The target is a bacterial protein containing a MazG-like NTP pyrophosphohydrolase domain. Its binding site is mostly helical, with a short loop alongside, and displays aromatic, aliphatic and acidic side chains. The binder is a 115-residue nanobody.

Target sequence: MGTGERSDMEDATGAGDRDSYATMLAAVQRFHDKHRFRETGGEELTYRIALMAEELGEISSCVTKGKDLEHLAEECADLFILLLGTAISARFDLRDAFWAKMERLMRREARMINGRIRVSEFRDT

Starting nanobody: QLQLVESGGGLVQAGGSMRLSCAASRNTRTFEVGWHRQAPGKQRELVAKIVGSFTYYADSVKGRFTISRDNTKNTVYLQMNSLKVEDTAVYYCAAFKFLKAETYWGQGTQVTVSS

Modelled complex:
Amino acid sequence: MGTGERSDMEDATGAGDRDSYATMLAAVQRFHDKHRFRETGGEELTYRIALMAEELGEISSCVTKGKDLEHLAEECADLFILLLGTAISARFDLRDAFWAKMERLMRREARMINGRIRVSEFRDT
Amino acid sequence: QLQLVESGGGLVQAGGSMRLSCAASRNTRTFEVGWHRQAPGKQRELVAKIVGSFTYYADSVKGRFTISRDNTKNTVYLQMNSLKVEDTAVYYCAAFKFLKAETYWGQGTQVTVSS
């Protein structure tokens, strides 16, 4: 007998979902807090950009040196942690930026999939 | 692998100045580099740190010590002015690698401030 038992608010507070963006960001925030990065320089933006550039090099090295996928996944995870930490450090909302970008990309692909659709004729764009 | 070698320590009179150098075996742009000190019978303490263009100083040395970095020489400096007897310690250069959570240490250089 369904009572409409779960409100959207209860679903929105799905505690324990380790895969959510919010949960992963909180984990990175705790790592930053543990090491006091904000107070001691670990959140300086130029430094963090250098860290991410170096990490991209490590990812590239996995390909050029034929390392296994587990090692590649570790280096990718490192870059992801750095990216979340950079959003924390520079105080921008990466999640909002991601969804805004994805929305634009999906609109473009829908037009391409419907190649026979005369969207360009409607707007001539 | 990062190697750090300190130099510039020695004996100096109170009120004097001294510059320590920390030569690194490679560039340190992706390290948090700092100076720590350990006085006899005391715990090792962070004195100054440089990360990118950010600098940090312990309250006991603010206004007297300046940390700087010369990336062309892979060297970090600690300029110590207005030295006090309580600044007497072994000074260690340290570099922290962010994603490894590892700290590389030099062997230390003795600084002795006489009254």

Residues are numbered sequentially along each chain, not by an antibody scheme. In the starting complex, the nanobody's CDR1 loop meets target Phe37 and the helix running from Tyr47 to Glu54. CDR2 lies near target Thr40, Gly41, Glu44 and Tyr47, while CDR3 reaches residues including Phe31, His35, Phe37, Asp78 and Leu82.

All structures and outcomes here are computed, not measured. Each round compares a single nanobody mutation with the current lead, the best design up to that point.

Round 1 tests Gly52Ala in CDR2, where the glycine only grazes target Glu44 and Tyr47. The mutation is predicted to destabilize the complex, and the starting design remains the current lead. The variant cannot be placed reliably on the target, so its contacts offer no explanation.

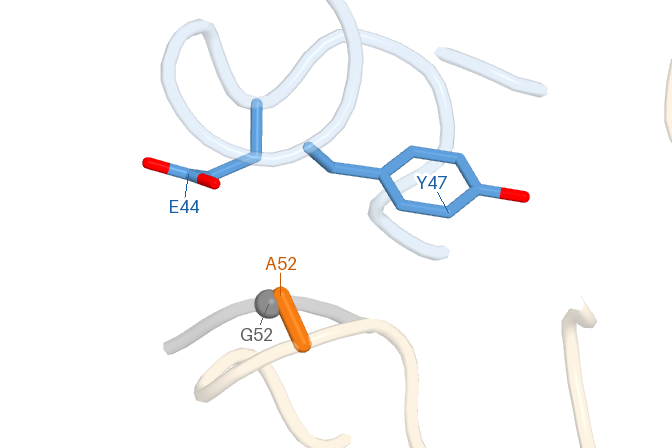
Gly52Ala, with the old residue in gray, the new side chain in orange, and target Glu44 and Tyr47 in blue. Here and below, any dashes link polar atoms that lie close in one sampled model; only those that persist from model to model count as bonds in the text.

In round 2, Val51Leu lengthens a CDR2 side chain that rests against target Gly41 and Tyr47. This is computed to be favorable, and the variant becomes the current lead. Leucine keeps those neighbors and adds target Gly42, suggesting that its reach better fills the space beside the loop. The wider interface shifts too, which may contribute. Binder Arg26 gains a salt bridge to target Glu54, Ser53 a backbone hydrogen bond to target Glu44, and Phe98 contact with target His35. In exchange, binder Glu32, Lys49 and Phe96 give up interactions with target Tyr47, Thr40 and Phe37, respectively.

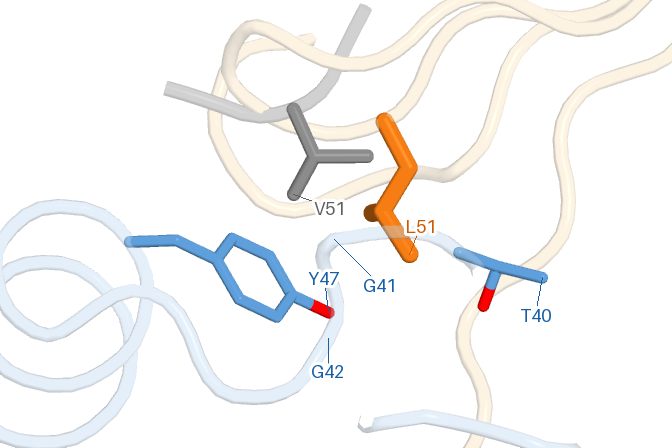
Val51Leu beside target Thr40, Gly41, Gly42 and Tyr47.

Round 3 moves to CDR3, where Phe98Tyr adds a hydroxyl to a ring lying against target His35 and Phe37. The result is a predicted loss, and phenylalanine stays. The tyrosine contacts target Phe31, Phe37, Leu51 and Leu82 and forms hydrogen bonds with His32 and Arg48, but leaves His35. Binder Arg26 and Thr30 also lose their polar links to target Glu54. Accommodating the hydroxyl may cost more across the interface than its new bonds repay.

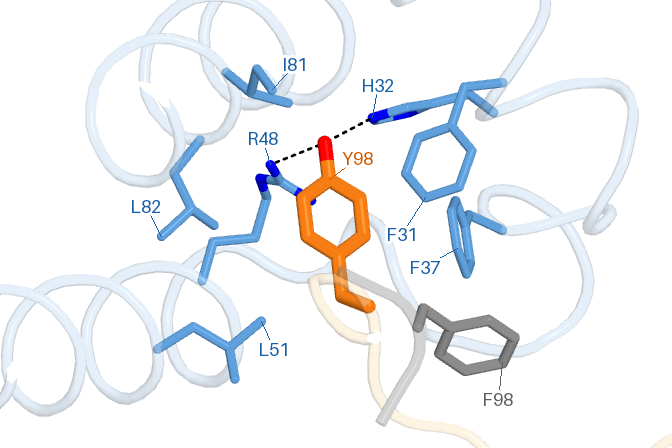
Phe98Tyr among target Phe31, His32, Phe37, Arg48, Leu51 and Leu82.

Phe98Leu, in round 4, puts an aliphatic side chain in place of the same ring next to target His35 and Phe37. It is computed to be strongly unfavorable and is set aside. No dependable binding geometry emerges, but the result suggests that hydrophobicity alone cannot replace the broad, flat face of a phenyl ring.

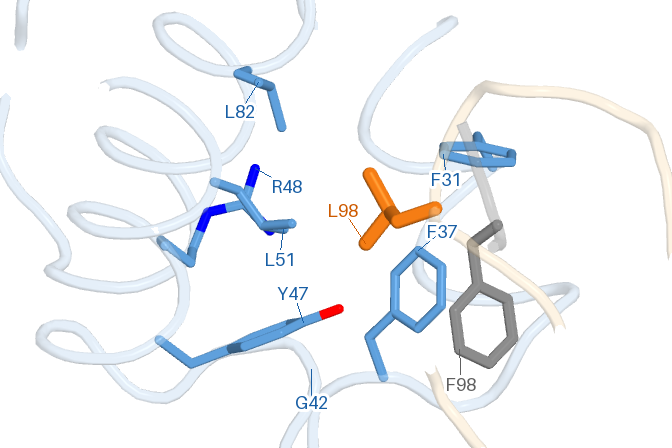
Phe98Leu with target residues including Phe31, Phe37, Tyr47, Leu51 and Leu82.

Round 5 tries Phe98Thr, offering the ring's partners, target His35 and Phe37, a small polar side chain. The predicted loss is large, leaving the current lead unchanged. Threonine still touches those residues and adds target Phe31, although the salt bridge from binder Arg26 to target Glu54 disappears. It probably buries much less surface than the ring, even with similar neighbors.

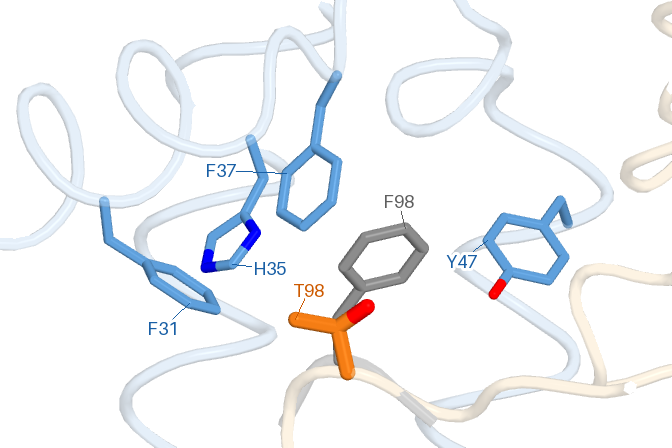
Phe98Thr near target Phe31, His35, Phe37 and Tyr47.

In round 6, Lys97Arg alters a CDR3 residue that forms a salt bridge with target Glu54. The mutation is predicted to stabilize the complex and joins Val51Leu in the current lead. Arginine holds on to Glu54 and also pairs with target Glu58, a helical turn away. Its longer reach and broad guanidinium group likely let it span carboxylates that lysine's compact amino group does not.

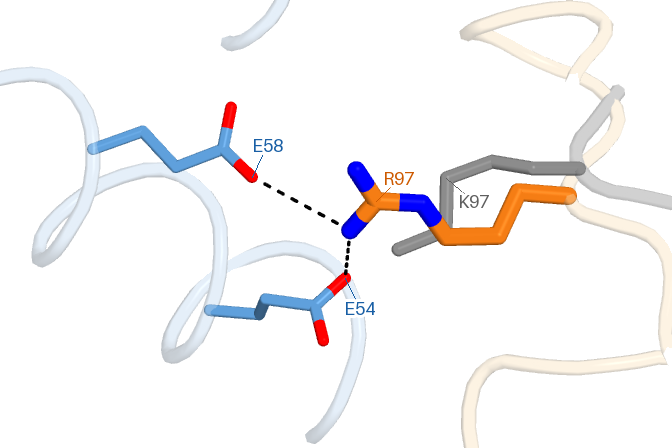
Lys97Arg with target Glu54 and Glu58.

Round 7 introduces Leu51Ser in the binder, replacing the leucine that covers target Gly41, Gly42 and Tyr47. This is predicted to destabilize the complex severely, so leucine is retained. The variant has no trustworthy placement. Serine is plausibly too short and polar to cover the glycine backbone and the neighboring aromatic ring.

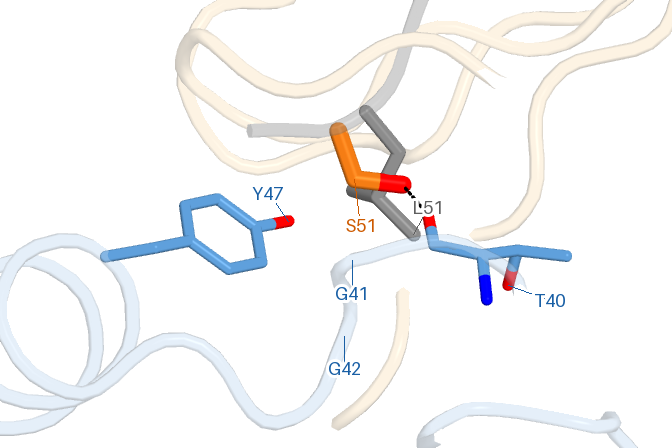
Leu51Ser alongside target Thr40, Gly41, Gly42 and Tyr47.

Round 8 turns to CDR1 with Arg29Phe, at a position that touches target Ala50. The mutation is computed to be essentially neutral and is not carried forward. The ring keeps Ala50 and extends to target Thr46 and Tyr47. This added packing may be too superficial to matter, or may merely offset the removal of a positive charge near an acidic surface.

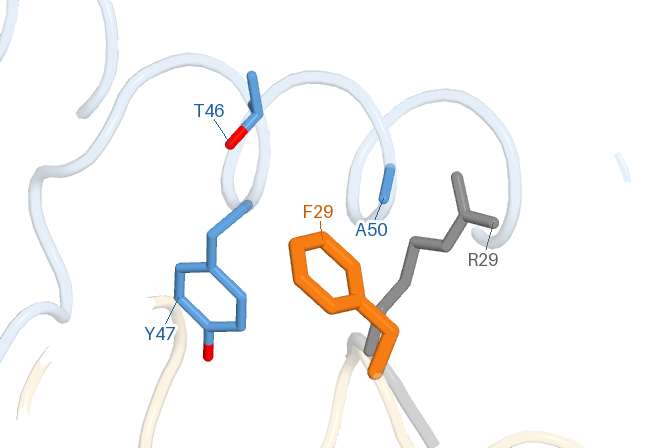
Arg29Phe next to target Thr46, Tyr47 and Ala50.

In round 9, Leu99Phe enlarges a CDR3 side chain nestled among target Phe31, Asp78 and Leu82. A predicted loss follows, and the current lead keeps its leucine. Phenylalanine preserves these contacts and adds target Ile81, so no missing partner explains the result. The larger, stiffer ring may fit less comfortably against the helices.

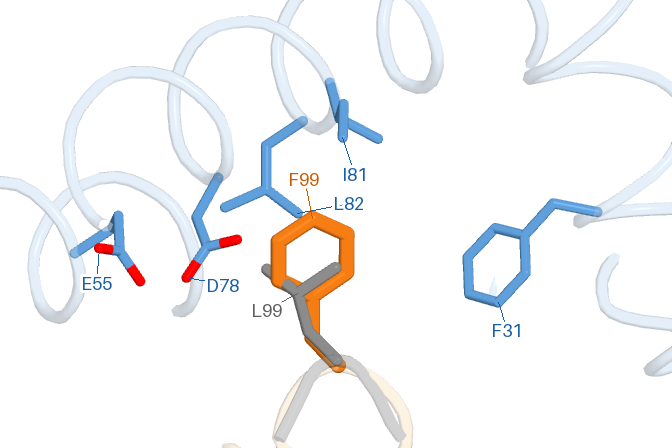
Leu99Phe amid target Phe31, Glu55, Asp78, Ile81 and Leu82.

Round 10 examines Phe98Val, exchanging the ring on target His35 and Phe37 for a short, branched hydrocarbon. It is computed to be highly unfavorable and is dropped. Like threonine, valine touches target Phe31, His35 and Phe37, while binder Leu51 slips away from target Gly42. Since polar and nonpolar residues of similar shape both fare badly, the missing ring is the likelier cause.

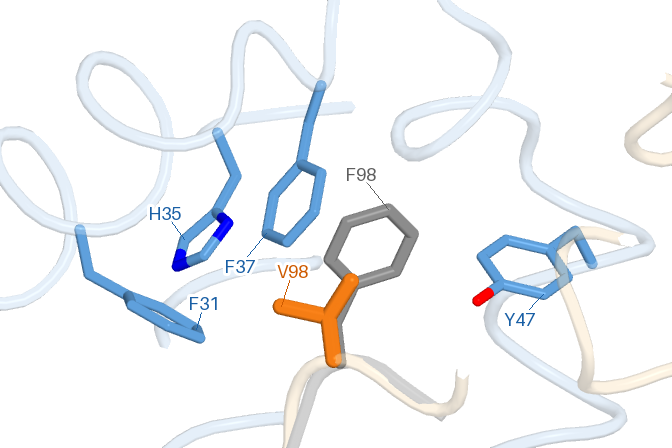
Phe98Val with target Phe31, His35, Phe37 and Tyr47.

Round 11 repeats Phe98Leu, again removing the ring that meets target His35 and Phe37, now with binder Arg97 next door. Once more the predicted loss is large, and phenylalanine is kept. The variant's position on the target remains uncertain. The neighboring arginine apparently cannot compensate for lost aromatic packing.

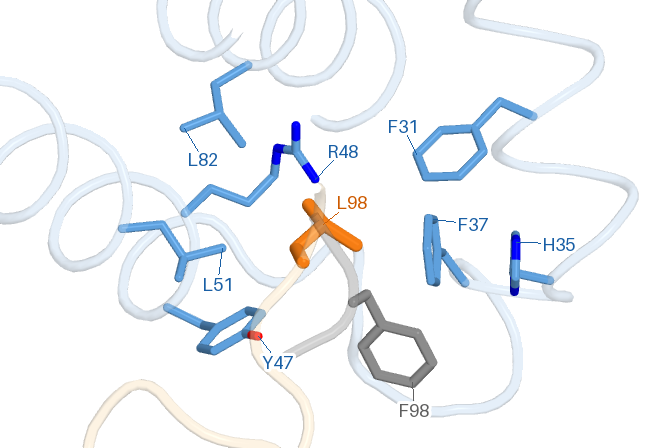
Phe98Leu beside target residues including Phe31, His35, Phe37, Leu51 and Leu82.

In round 12, Leu51Ile substitutes an isomer for the binder leucine that contacts target Gly41, Gly42 and Tyr47. The change is predicted to destabilize the complex greatly and is not adopted. Isoleucine retains Gly41 and Tyr47 but trades Gly42 for target Thr40, and binder Phe98 shifts from target His35 to target Phe31 and Leu51. Isoleucine and valine both branch next to the backbone and both miss Gly42, suggesting that leucine's more distant branch point is what suits this loop.

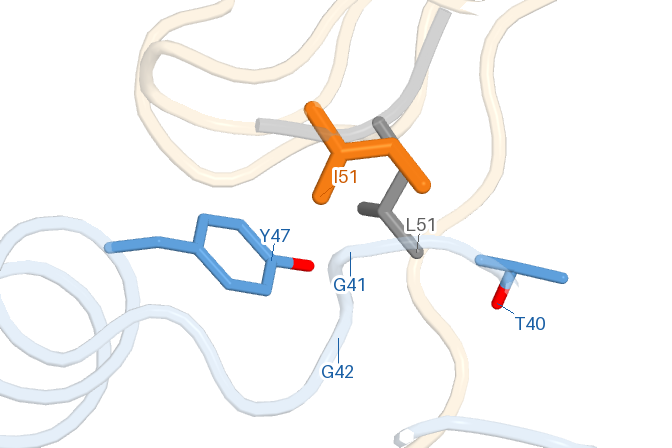
Leu51Ile near target Thr40, Gly41, Gly42 and Tyr47.

Round 13 tests Ser53Arg in CDR2, where the serine hydrogen-bonds to target Glu44 through both side chain and backbone. The mutation is computed to be unfavorable, so serine remains. Despite its complementary charge, arginine finds no lasting partner, and binder Arg29 and Leu51 lose touch with target Ala50 and Gly42, respectively. A short hydroxyl group seems better placed for this glutamate than a charge on a long, flexible chain.

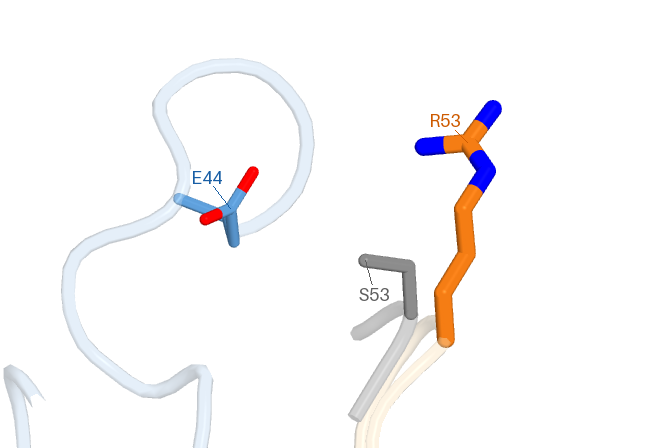
Ser53Arg and target Glu44.

Lys100Asp, in round 14, reverses the charge of a CDR3 residue that forms salt bridges with target Glu55, Glu58, Glu75 and Asp78. It brings a large predicted loss, and the current lead stands. No reliable bound arrangement is found. The likely reason is electrostatic, since aspartate would remove the attraction and push another carboxylate toward an acidic cluster.

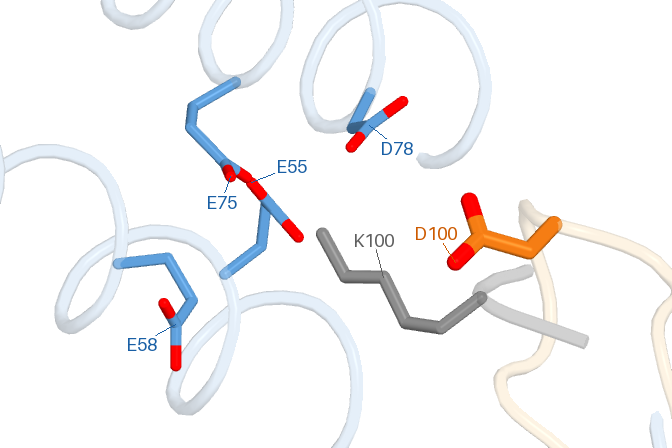
Lys100Asp with target Glu55, Glu58, Glu75 and Asp78.

Round 15 applies Gly52Ser to the CDR2 glycine, which in the current lead just brushes target Glu44. The outcome is a predicted gain, and the mutation is carried forward with Val51Leu and Lys97Arg. Serine forms a hydrogen bond to Glu44 and settles against both that residue and target Tyr47. Given the predicted loss with alanine in the starting design, the benefit probably comes from the hydroxyl more than from added bulk, though the backgrounds differ.

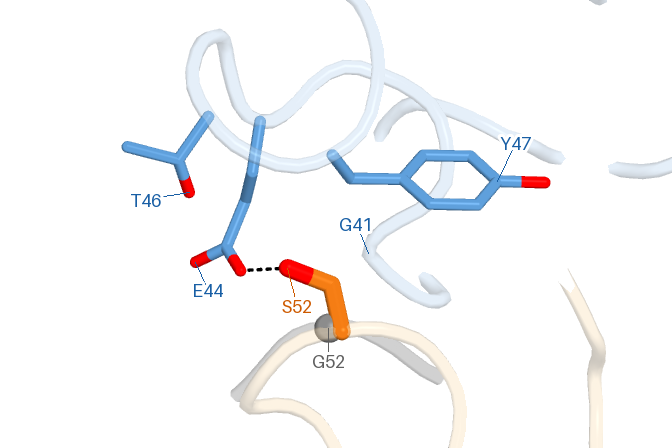
Gly52Ser among target Gly41, Glu44, Thr46 and Tyr47.

In round 16, Leu51Asn places an amide where the binder's leucine lies against target Gly41, Gly42 and Tyr47. This is computed to be very unfavorable, and leucine stays. The variant cannot be positioned with confidence. Asparagine resembles leucine in outline, so polarity is the probable difficulty: the amide would have to shed water, perhaps without finding hydrogen bonds in return.

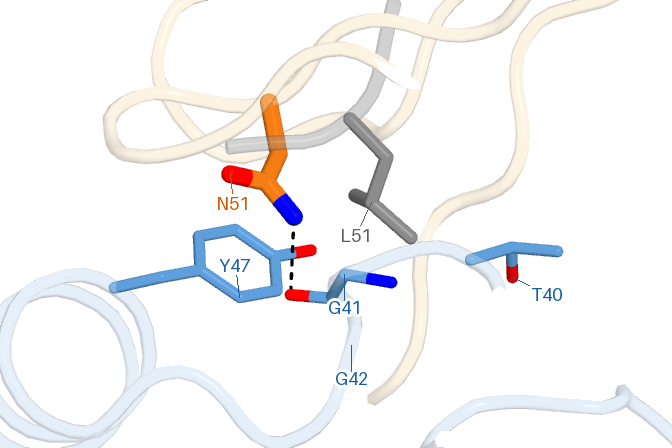
Leu51Asn next to target Thr40, Gly41, Gly42 and Tyr47.

Round 17 tests Lys100Glu, replacing a lysine now paired with target Glu55, Glu75 and Asp78. The mutation is predicted to destabilize the complex sharply and is discarded. As with aspartate, no convincing bound structure results. The extra methylene offers no rescue, which points to the negative charge as the cause.

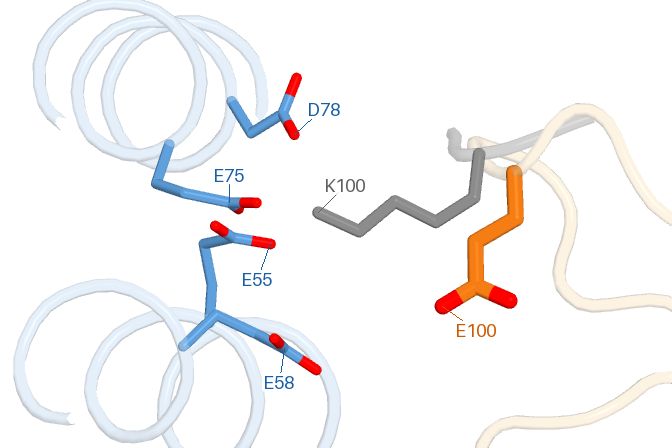
Lys100Glu, laid onto the earlier design's pose, with target Glu55, Glu58, Glu75 and Asp78.

The best design of the series combines Val51Leu, Gly52Ser and Lys97Arg. It is computed to be far more favorable than the starting nanobody, although its interface is predicted with only moderate confidence.

Final nanobody: QLQLVESGGGLVQAGGSMRLSCAASRNTRTFEVGWHRQAPGKQRELVAKILSSFTYYADSVKGRFTISRDNTKNTVYLQMNSLKVEDTAVYYCAAFRFLKAETYWGQGTQVTVSS

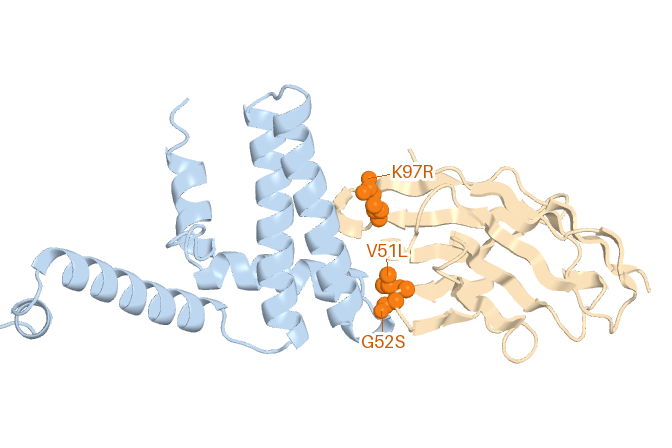
The whole final complex, with the target in pale blue, the binder in pale orange, and the side chains that differ from the start as orange spheres.

Against this target, the predictions favor a CDR3 that sets hydrophobic residues between positive charges. Binder Arg97 spans target Glu54 and Glu58, and binder Lys100 faces target Glu55, Glu75 and Asp78. Between them, position 98 calls for a plain phenyl ring against target His35 and Phe37, while position 99 prefers leucine to phenylalanine beside target Asp78, Ile81 and Leu82. In CDR2, the predictions favor leucine at position 51 over target Gly41, Gly42 and Tyr47, followed by serines at 52 and 53 that hydrogen-bond to target Glu44. Binder Arg26, Thr30 and Phe54 also make contact but are not varied, and position 29 accepts arginine or phenylalanine about equally.

The changes to avoid, judging by the largest predicted losses, are an acid at binder position 100, a smaller nonaromatic residue at 98, and a polar residue or isoleucine at 51. Alanine at 52, arginine at 53, tyrosine at 98 and phenylalanine at 99 carry lesser predicted penalties. Touching more of the target is not enough in these models, which favor side chains whose shape, polarity and charge match the patch they face.